# Nanobody mutations at a helix-and-sheet site on a Phytophthora kernoviae UPF0029 protein

The site on this UPF0029 domain-containing protein from Phytophthora kernoviae posed a problem of mixed chemistry. Along a helix and the neighboring strands, exposed phenylalanines lay among charged and polar side chains, so a binder had to cover greasy surface without stranding polar groups.

Target sequence: MAIIRRSGVKLGPGGLIRAYGAAAQEVLEQAEIIDKVPTQFLRVRTSFSYVDVVKRACEHFTAEFVSQEFTQDATFTLSVPVHNTTQFVDFVKTKSSGRVEVEEL

Starting nanobody: DVQLVESGGGSVQAGGSLRLSCAASGRTSDIYTYAWFRQAPGKEREFVVAIKWITGSTSYADSVKGRFTISVDNAKDTVYLQMNSLKPEDTAVYYCAAFAVGRGRPYFSLYWGLGTQVTVSS

The two are predicted to dock like this:
């Protein structure tokens, strides 16, 4: 696997999230594309007890935070390199004993 | 890091009102969402309400819609929960939560307060 990481613009996570403050669909439409590996959006839903599992998965598989919602569960919209998606899903399922749900968008 | 301190809990009779406060300190500019959760004895912690800081967008659990209102005072980094028409079923420890997005990796964290007791008598 060869990952070419060339980034022309990098926004801080808090600044980007606050500036848009928008539903995942709106963020997708406004994403700036410069130099990137192919990515896709995942919706990840988990009880708040497994938020750390999602955080670690993002660290391991280069997922980027897009948005978060609280309801009865924590729901994340994440941008994940396509070639890491299977590993991301396997990791969160294994570490949560199946309690983390993932939907490809 | 973010610290959250709840206050305003207490005892009231059914039909009464209480207002909870949650004072946030530390890296509060990193906060993306504030929320209130509650936990009654012997039950799992359940969602009450959330508000996204920048948009003001809110989401309420069905059991509290029309009775509870969340608001934020950004100048004071304080979140409020106005609870009206209280019922015995609202008896619980109420927890403030904040989802923060910081710099570096991993760049998000979930923070909890220690909770404040609300007791509603028949």
């Amino acid at each position: 696997m060869a990952i070419i990481r060339r980034s022309g613009v990098k926004l801080g996570p808090g600044g980007l999230i606050r500036a848009y403050g928008a539903a995942a669909q709106e963020v997708l439409e406004q994403a700036e594309i410069i130099d990137k590996v192919p990515t896709q959006f995942l919706r990840v839903r988990t009880s708040f007890s497994y938020v750390d599992v999602v955080k670690r998965a993002c660290e391991h598989f280069t997922a980027e935070f897009v948005s978060q919602e609280f309801t009865q569960d924590a729901t994340f919209t994440l941008s994940v390199p396509v070639h890491n998606t299977t590993q991301f899903v396997d990791f969160v399922k294994t570490k949560s004993s199946g309690r983390v749900e993932v939907e490809e968008l | 890091d973010v610290q959250l301190v709840e206050s305003g809990g207490g005892s009231v009779q059914a039909g009464g009102s209480l207002r909870l406060s949650c004072a946030a300190s530390g890296r509060t500019s990193d906060i993306y969402t504030y929320a209130w959760f509650r936990q009654a004895p012997g039950k799992e912690r359940e969602f009450v309400v959330a508000i996204k800081w920048i948009t003001g967008s809110t989401s309420y659990a069905d059991s509290v819609k029309g009775r509870f209102t969340i608001s934020v005072d950004n100048a004071k980094d304080t979140v409020y929960l106005q609870m009206n028409s209280l019922k015995p079923e609202d008896t619980a420890v109420y927890y403030c939560a904040a989802f923060a997005v910081g710099r570096g990796r991993p760049y998000f964290s979930l923070y909890w307060g220690l909770g404040t007791q609300v007791t509603v008598s028949s």

All structures and binding outcomes here were computed, and none was measured. Residues are numbered sequentially along each chain, without an antibody numbering scheme. Every mutation was in the nanobody, and each variant was compared with the baseline, the best design up to that point.

## 1. F99W and P106K

F99W with P106K, both in CDR3, was predicted to destabilize the complex. F99 had packed against target F65, Q68, F70 and F76; tryptophan gave up F65 and reached V51. K106 traded proline's contact with target K55 for a salt bridge to E64. The pose shifted, and nanobody Y32 lost target Q68. The larger ring may have fitted poorly, but the two effects could not be separated. The starting design remained the baseline.

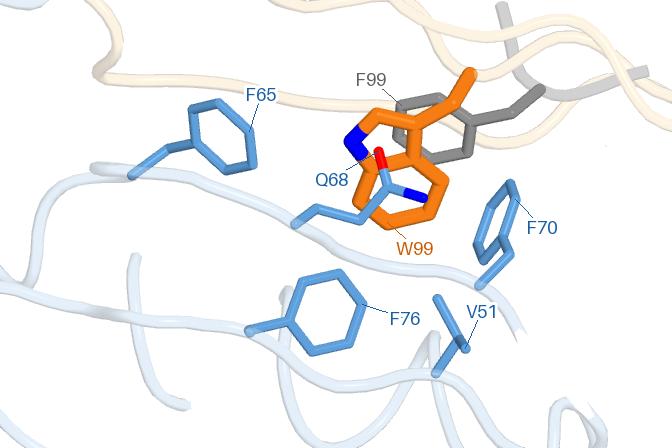
F99W is shown with target V51, F65, Q68, F70 and F76, with the old side chain gray, the new one orange and target residues blue. Throughout, dashed lines are the polar contacts of just the one model drawn; the discussion ignores those that don't recur across predictions.

## 2. I31E and T33Y

The CDR1 pair I31E and T33Y was predicted to bind far worse and was dropped. No reliable pose emerged. I31 had made no steady contact, whereas T33 had hydrogen-bonded to target Q68 and packed on F70. Tyrosine's hydroxyl sits much farther from the backbone, so it probably could not replace that bond, though the added charge may also have mattered.

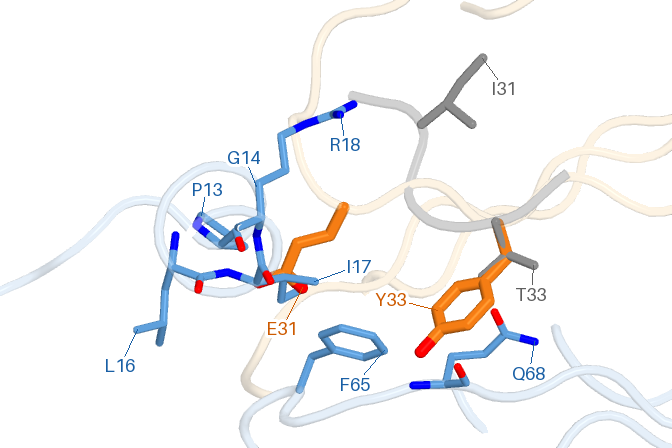
I31E and T33Y are overlaid on the baseline pose near target I17, R18, F65 and Q68.

## 3. F99Y and G102Y

With F99Y and G102Y in CDR3, predicted affinity decreased sharply, and the pair was discarded. The complex could not be modelled with confidence. F99Y added a hydroxyl to a ring lying among the target's phenylalanines, where it may have lacked a partner. G102 had no stable target contact, but replacing it could have restricted the loop.

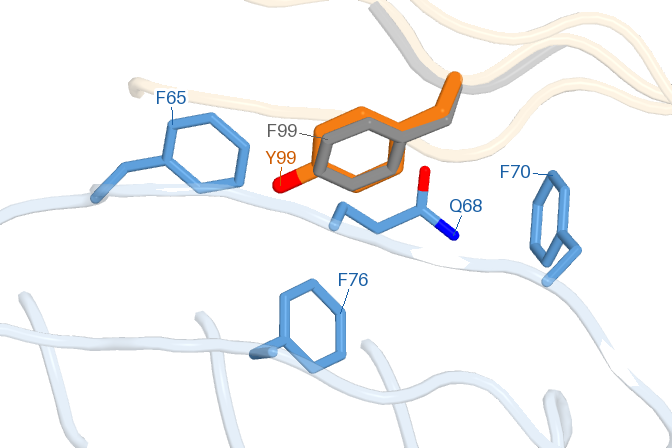
F99Y is overlaid on the baseline pose with target F65, Q68, F70 and F76.

## 4. S59N and F99R

S59N in CDR2 with F99R in CDR3 was predicted to be strongly deleterious, leaving the baseline unchanged. The binding mode became uncertain. S59 had only grazed target F70, while F99 had been central to the aromatic patch. Placing a charge in that patch seemed the likelier cause.

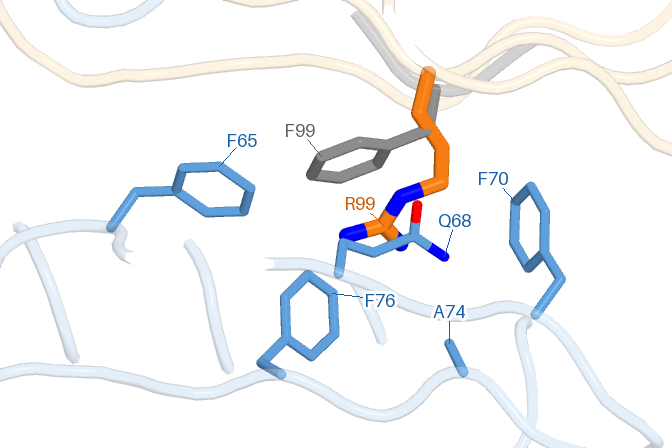
F99R is overlaid on the baseline pose among target F65, Q68, F70 and F76.

## 5. R105L and F108L

R105L and F108L in CDR3 were predicted to destabilize the complex severely and were not kept. No dependable pose was found. Leucine could not reproduce R105's salt bridge to target E64. It also offered less surface than F108, which had bridged helix residues V54, K55 and C58 and strand residues F65 and F76. Either loss could have contributed.

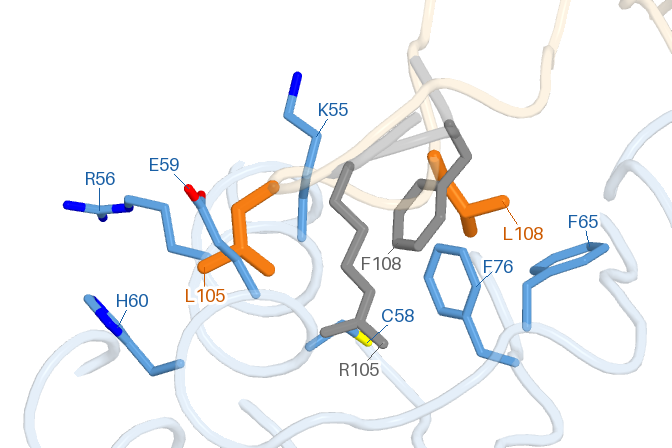
R105L and F108L are overlaid on the baseline pose near target K55, C58, E59, F65 and F76.

## 6. Y34M and P106R

Y34M in CDR1 with P106R in CDR3 was predicted to be beneficial, and this variant became the baseline. Position 34 had no steady target contact before or after. R106 left target K55 and formed a salt bridge with E64. The pose shifted, and nanobody R105 now packed on target F65 and hydrogen-bonded to its backbone, including through its own main chain.

Variant 1 had gained a similar salt bridge and main-chain bond yet fared worse, so these features alone did not guarantee a gain. An indirect contribution from M34 remained possible.

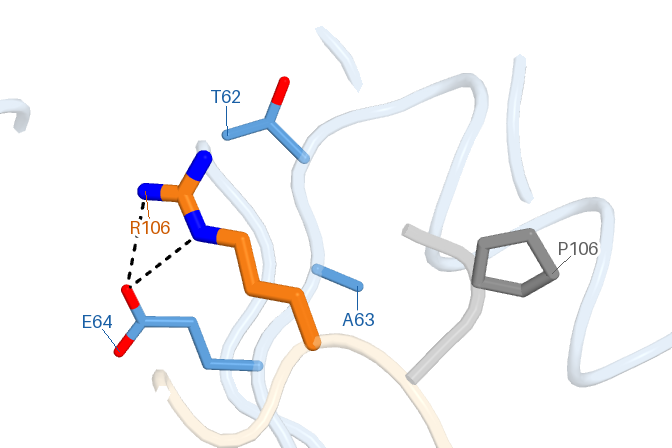
P106R is shown near target T62, A63 and E64, with the old binder laid onto the new pose.

## 7. Y32M

Y32M in CDR1 was predicted to be neutral and was not adopted. Tyrosine had packed on target F65 and Q68, which methionine only brushed. Nanobody A35, F37 and A50 lost contact with target F70, while nanobody F47 gained packing on Q72 and K52 bonded to the Q68 backbone. These changes may have offset each other.

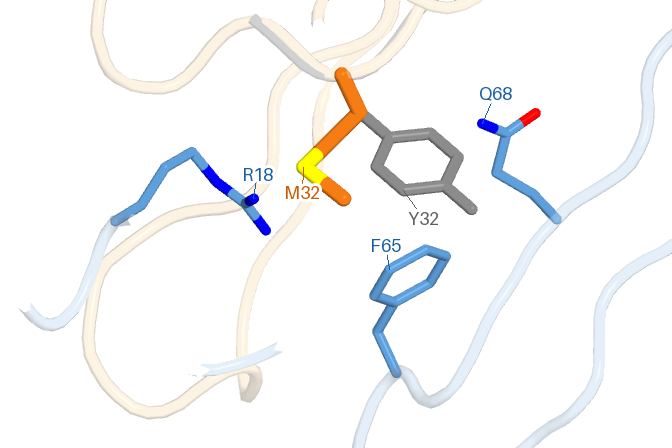
Y32M is shown near target R18, F65 and Q68, with the old binder laid onto the new pose.

## 8. L110N

L110N in CDR3 was predicted to bind much worse and was set aside. The model no longer settled on a credible pose. Leucine had lain against target F48, V51 and F70. Asparagine is similar in size but polar, which suggested that this surface needed a hydrophobic partner.

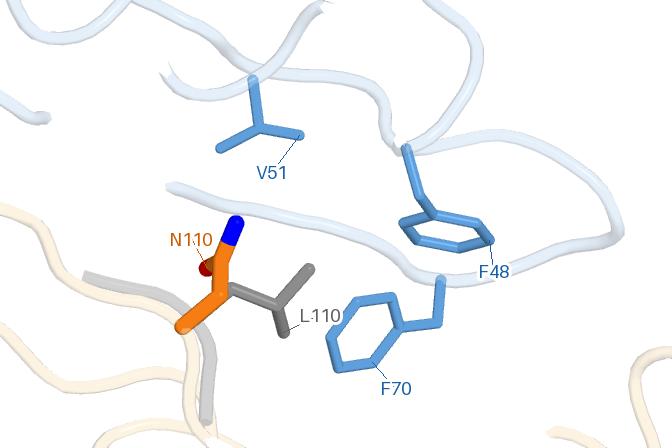
L110N is overlaid on the baseline pose with target F48, V51 and F70.

## 9. R105T and L110S

For R105T with L110S in CDR3, predicted affinity decreased steeply, and the baseline stood. No trustworthy pose was obtained. R105 had packed on target F65 and bonded to the backbones of F65 and V66, and threonine lacks its reach. Serine again put a polar group at position 110, which, given variant 8, might have been enough by itself.

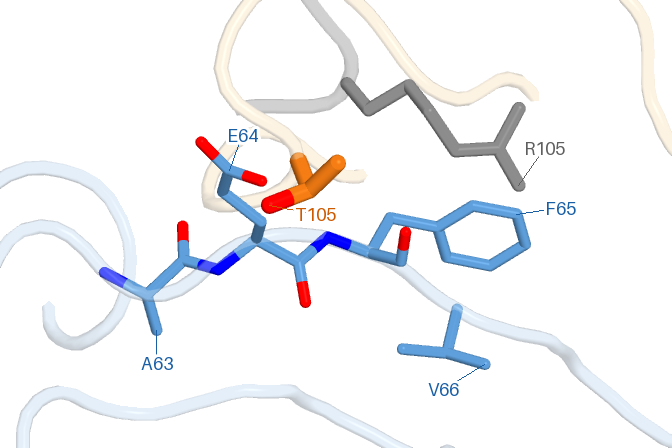
R105T is overlaid on the baseline pose along target A63, E64, F65 and V66.

## 10. G104D and S109N

G104D and S109N in CDR3 were predicted to stabilize the complex, and both entered the baseline. G104 had lightly touched target E64, whereas aspartate made no steady contact. N109 kept serine's hydrogen bond to target K55. Elsewhere, nanobody F37 lost target F70, R105 lost its bond to V66, and L110 lost F48. The contacts did not explain the improvement.

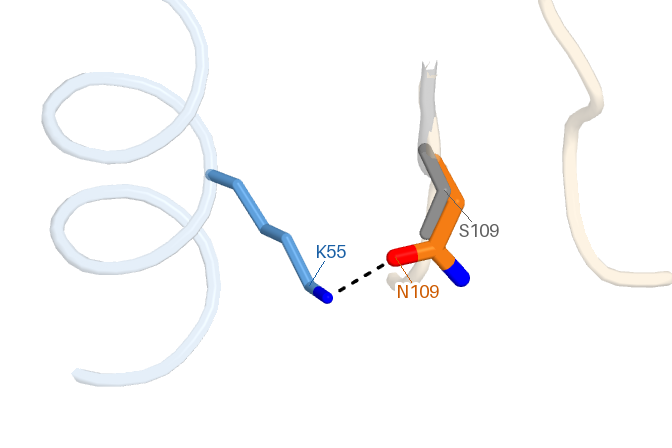
S109N is shown beside target K55.

## 11. Y32G and V101M

Y32G in CDR1 with V101M in CDR3 was predicted to be deleterious and was not retained. Glycine removed the packing on target F65 and Q68, while M101 contacted F65 as valine had. Nanobody F108 lost target C58, although K52 gained a bond to the Q68 backbone and L110 reached V51. A loosened CDR1 or a poorer fit of the longer methionine could have been responsible.

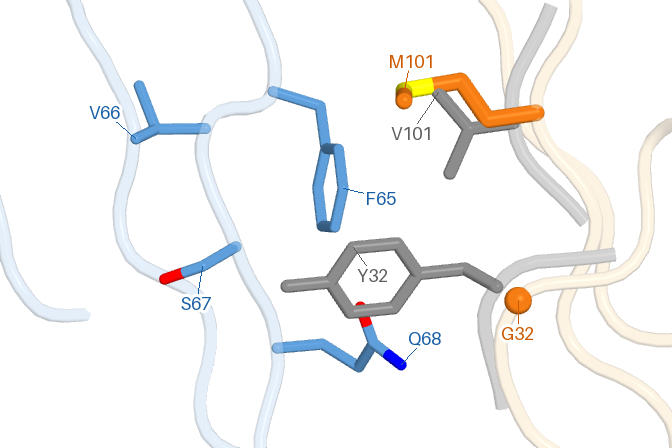
Y32G and V101M are shown along target F65, V66, S67 and Q68.

## 12. T33V

T33V in CDR1 was predicted to destabilize the complex greatly, so threonine stayed. Valine preserved the packing on target F70 but lost the hydrogen bond to Q68. Because the two side chains have nearly the same shape, this pointed to threonine's hydroxyl as the important feature.

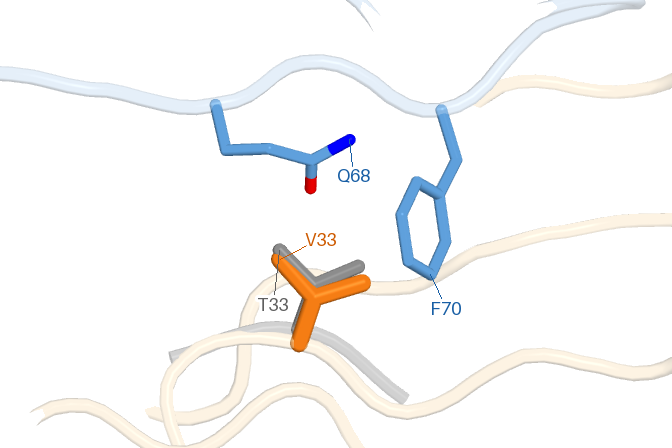
T33V is shown with target Q68 and F70.

## 13. A35F and R106H

A35F in CDR1 with R106H in CDR3 was predicted to bind far worse, and neither was carried forward. F35 kept alanine's contact with target F70 and added F48, but nanobody A50 and L110 both lost F70, possibly through crowding. H106 exchanged the salt bridge to target E64 for packing on T62 and E64 and a bond to the A63 backbone. The new contacts apparently did not make up for the losses.

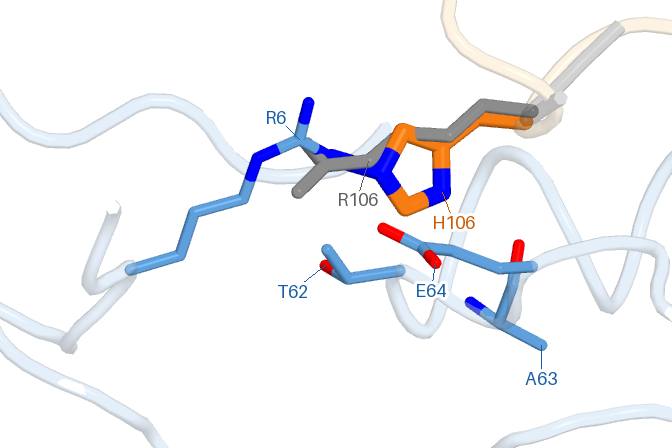
R106H is shown near target R6, T62, A63 and E64.

## 14. Y32M

With Y32M, now on the baseline carrying D104 and N109, predicted affinity increased, and the mutation was adopted. As in variant 7, methionine only skimmed target F65 and Q68. Nanobody N109 gained packing on target K55 and L110 on V51, while A35, A50 and L110 lost F70. The benefit may have come indirectly, from CDR3 settling against the helix, and it appeared to depend on the surrounding sequence.

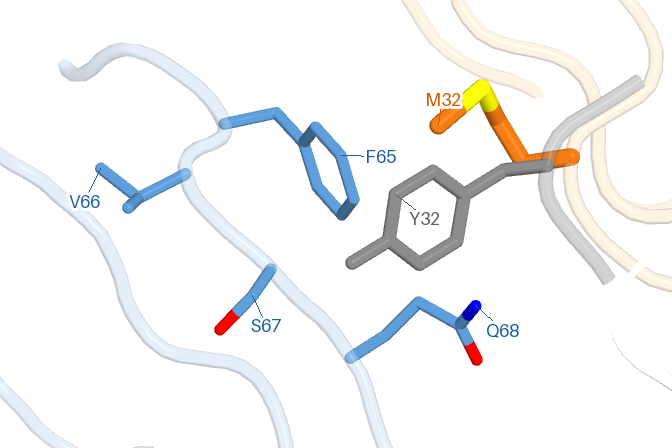
Y32M is shown along target F65, V66, S67 and Q68.

## 15. F99S and R105W

F99S with R105W in CDR3 was predicted to be highly deleterious and was dropped. The nanobody could not be placed confidently. Serine removed the ring that had packed on target F65, Q68, F70 and F76. Tryptophan replaced a flexible arginine that had bonded to the F65 backbone. Both were plausible causes.

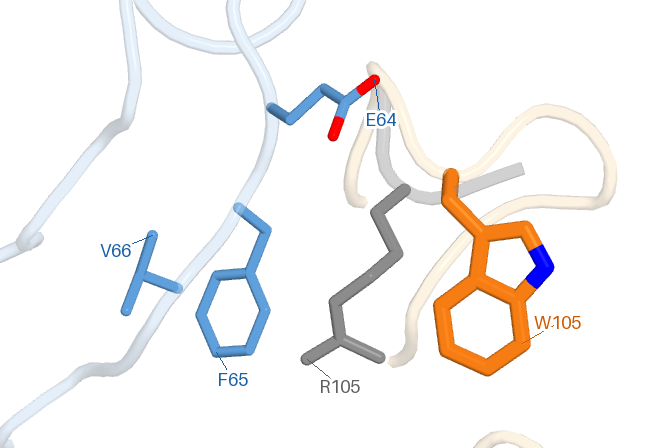
R105W is overlaid on the baseline pose beside target E64, F65 and V66.

## 16. R105F and R106S

With R105F and R106S in CDR3, predicted affinity decreased greatly, and the baseline was kept. F105 retained the main-chain bond to target F65 but lost arginine's side-chain bond and packing there. R106 had by then been resting on target T62, and serine made no steady contact. The pose shifted: nanobody Y107 lost target E59 and F108 lost C58, although L110 regained F70. The main-chain bond alone seemed insufficient to hold the loop in place.

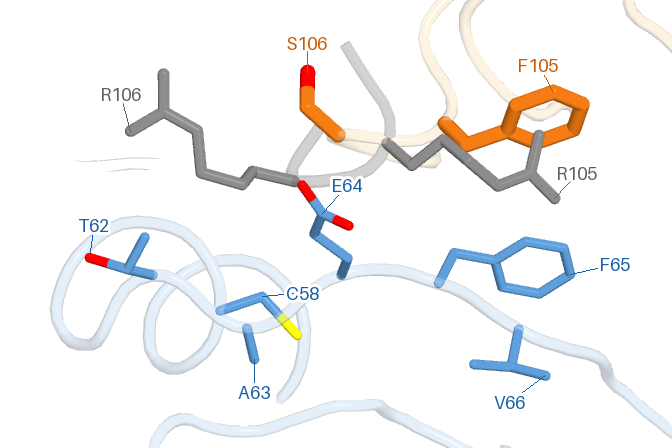
R105F and R106S are shown near target C58, T62, E64 and F65.

## The final design and what the site favors

The best design was variant 14, carrying Y32M, Y34M, G104D, P106R and S109N. It was predicted to bind far better than the starting nanobody, with a confidently modelled interface.

Final nanobody: DVQLVESGGGSVQAGGSLRLSCAASGRTSDIMTMAWFRQAPGKEREFVVAIKWITGSTSYADSVKGRFTISVDNAKDTVYLQMNSLKPEDTAVYYCAAFAVGRDRRYFNLYWGLGTQVTVSS

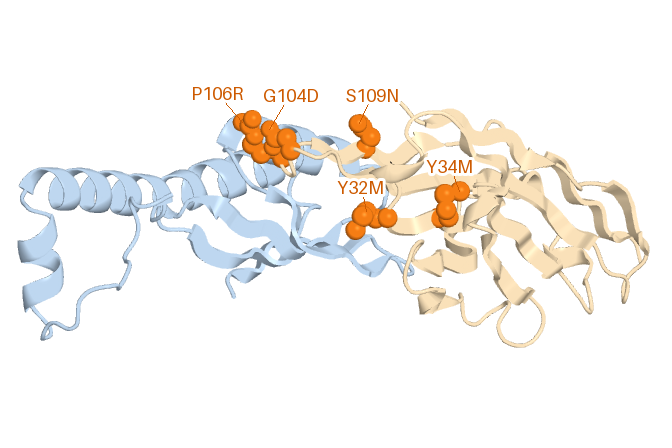
The final complex is shown with the target pale blue, the nanobody pale orange and the side chains that differ from the start as orange spheres.

The predictions favored a hydrophobic center supplied by CDR3: F99 on the target's F65, F70 and F76, F108 between the helix and F65, and L110 on V51. Framework F37 and F47 extended the coverage to target F48 and F70. Every variant that changed position 99, 108 or 110 fared worse, although only L110N was tested alone.

Around that center, the models favored specific polar groups. The clearest was the small hydroxyl side chain of T33, bonded to target Q68. Nanobody R105 bonded to the target's F65 backbone, and K52, never mutated, paired with E69. R106 and N109 lay against target T62 and K55, but each arrived with a second mutation, so its own contribution was uncertain.

The predictions argued most directly against a polar residue at 110 and against losing the hydroxyl at 33. Paired mutations also cautioned against replacing F99, F108 or the two CDR3 arginines, and against adding bulk at 35. The accepted changes all lay at the rim or outside steady contact, and left the central residues intact.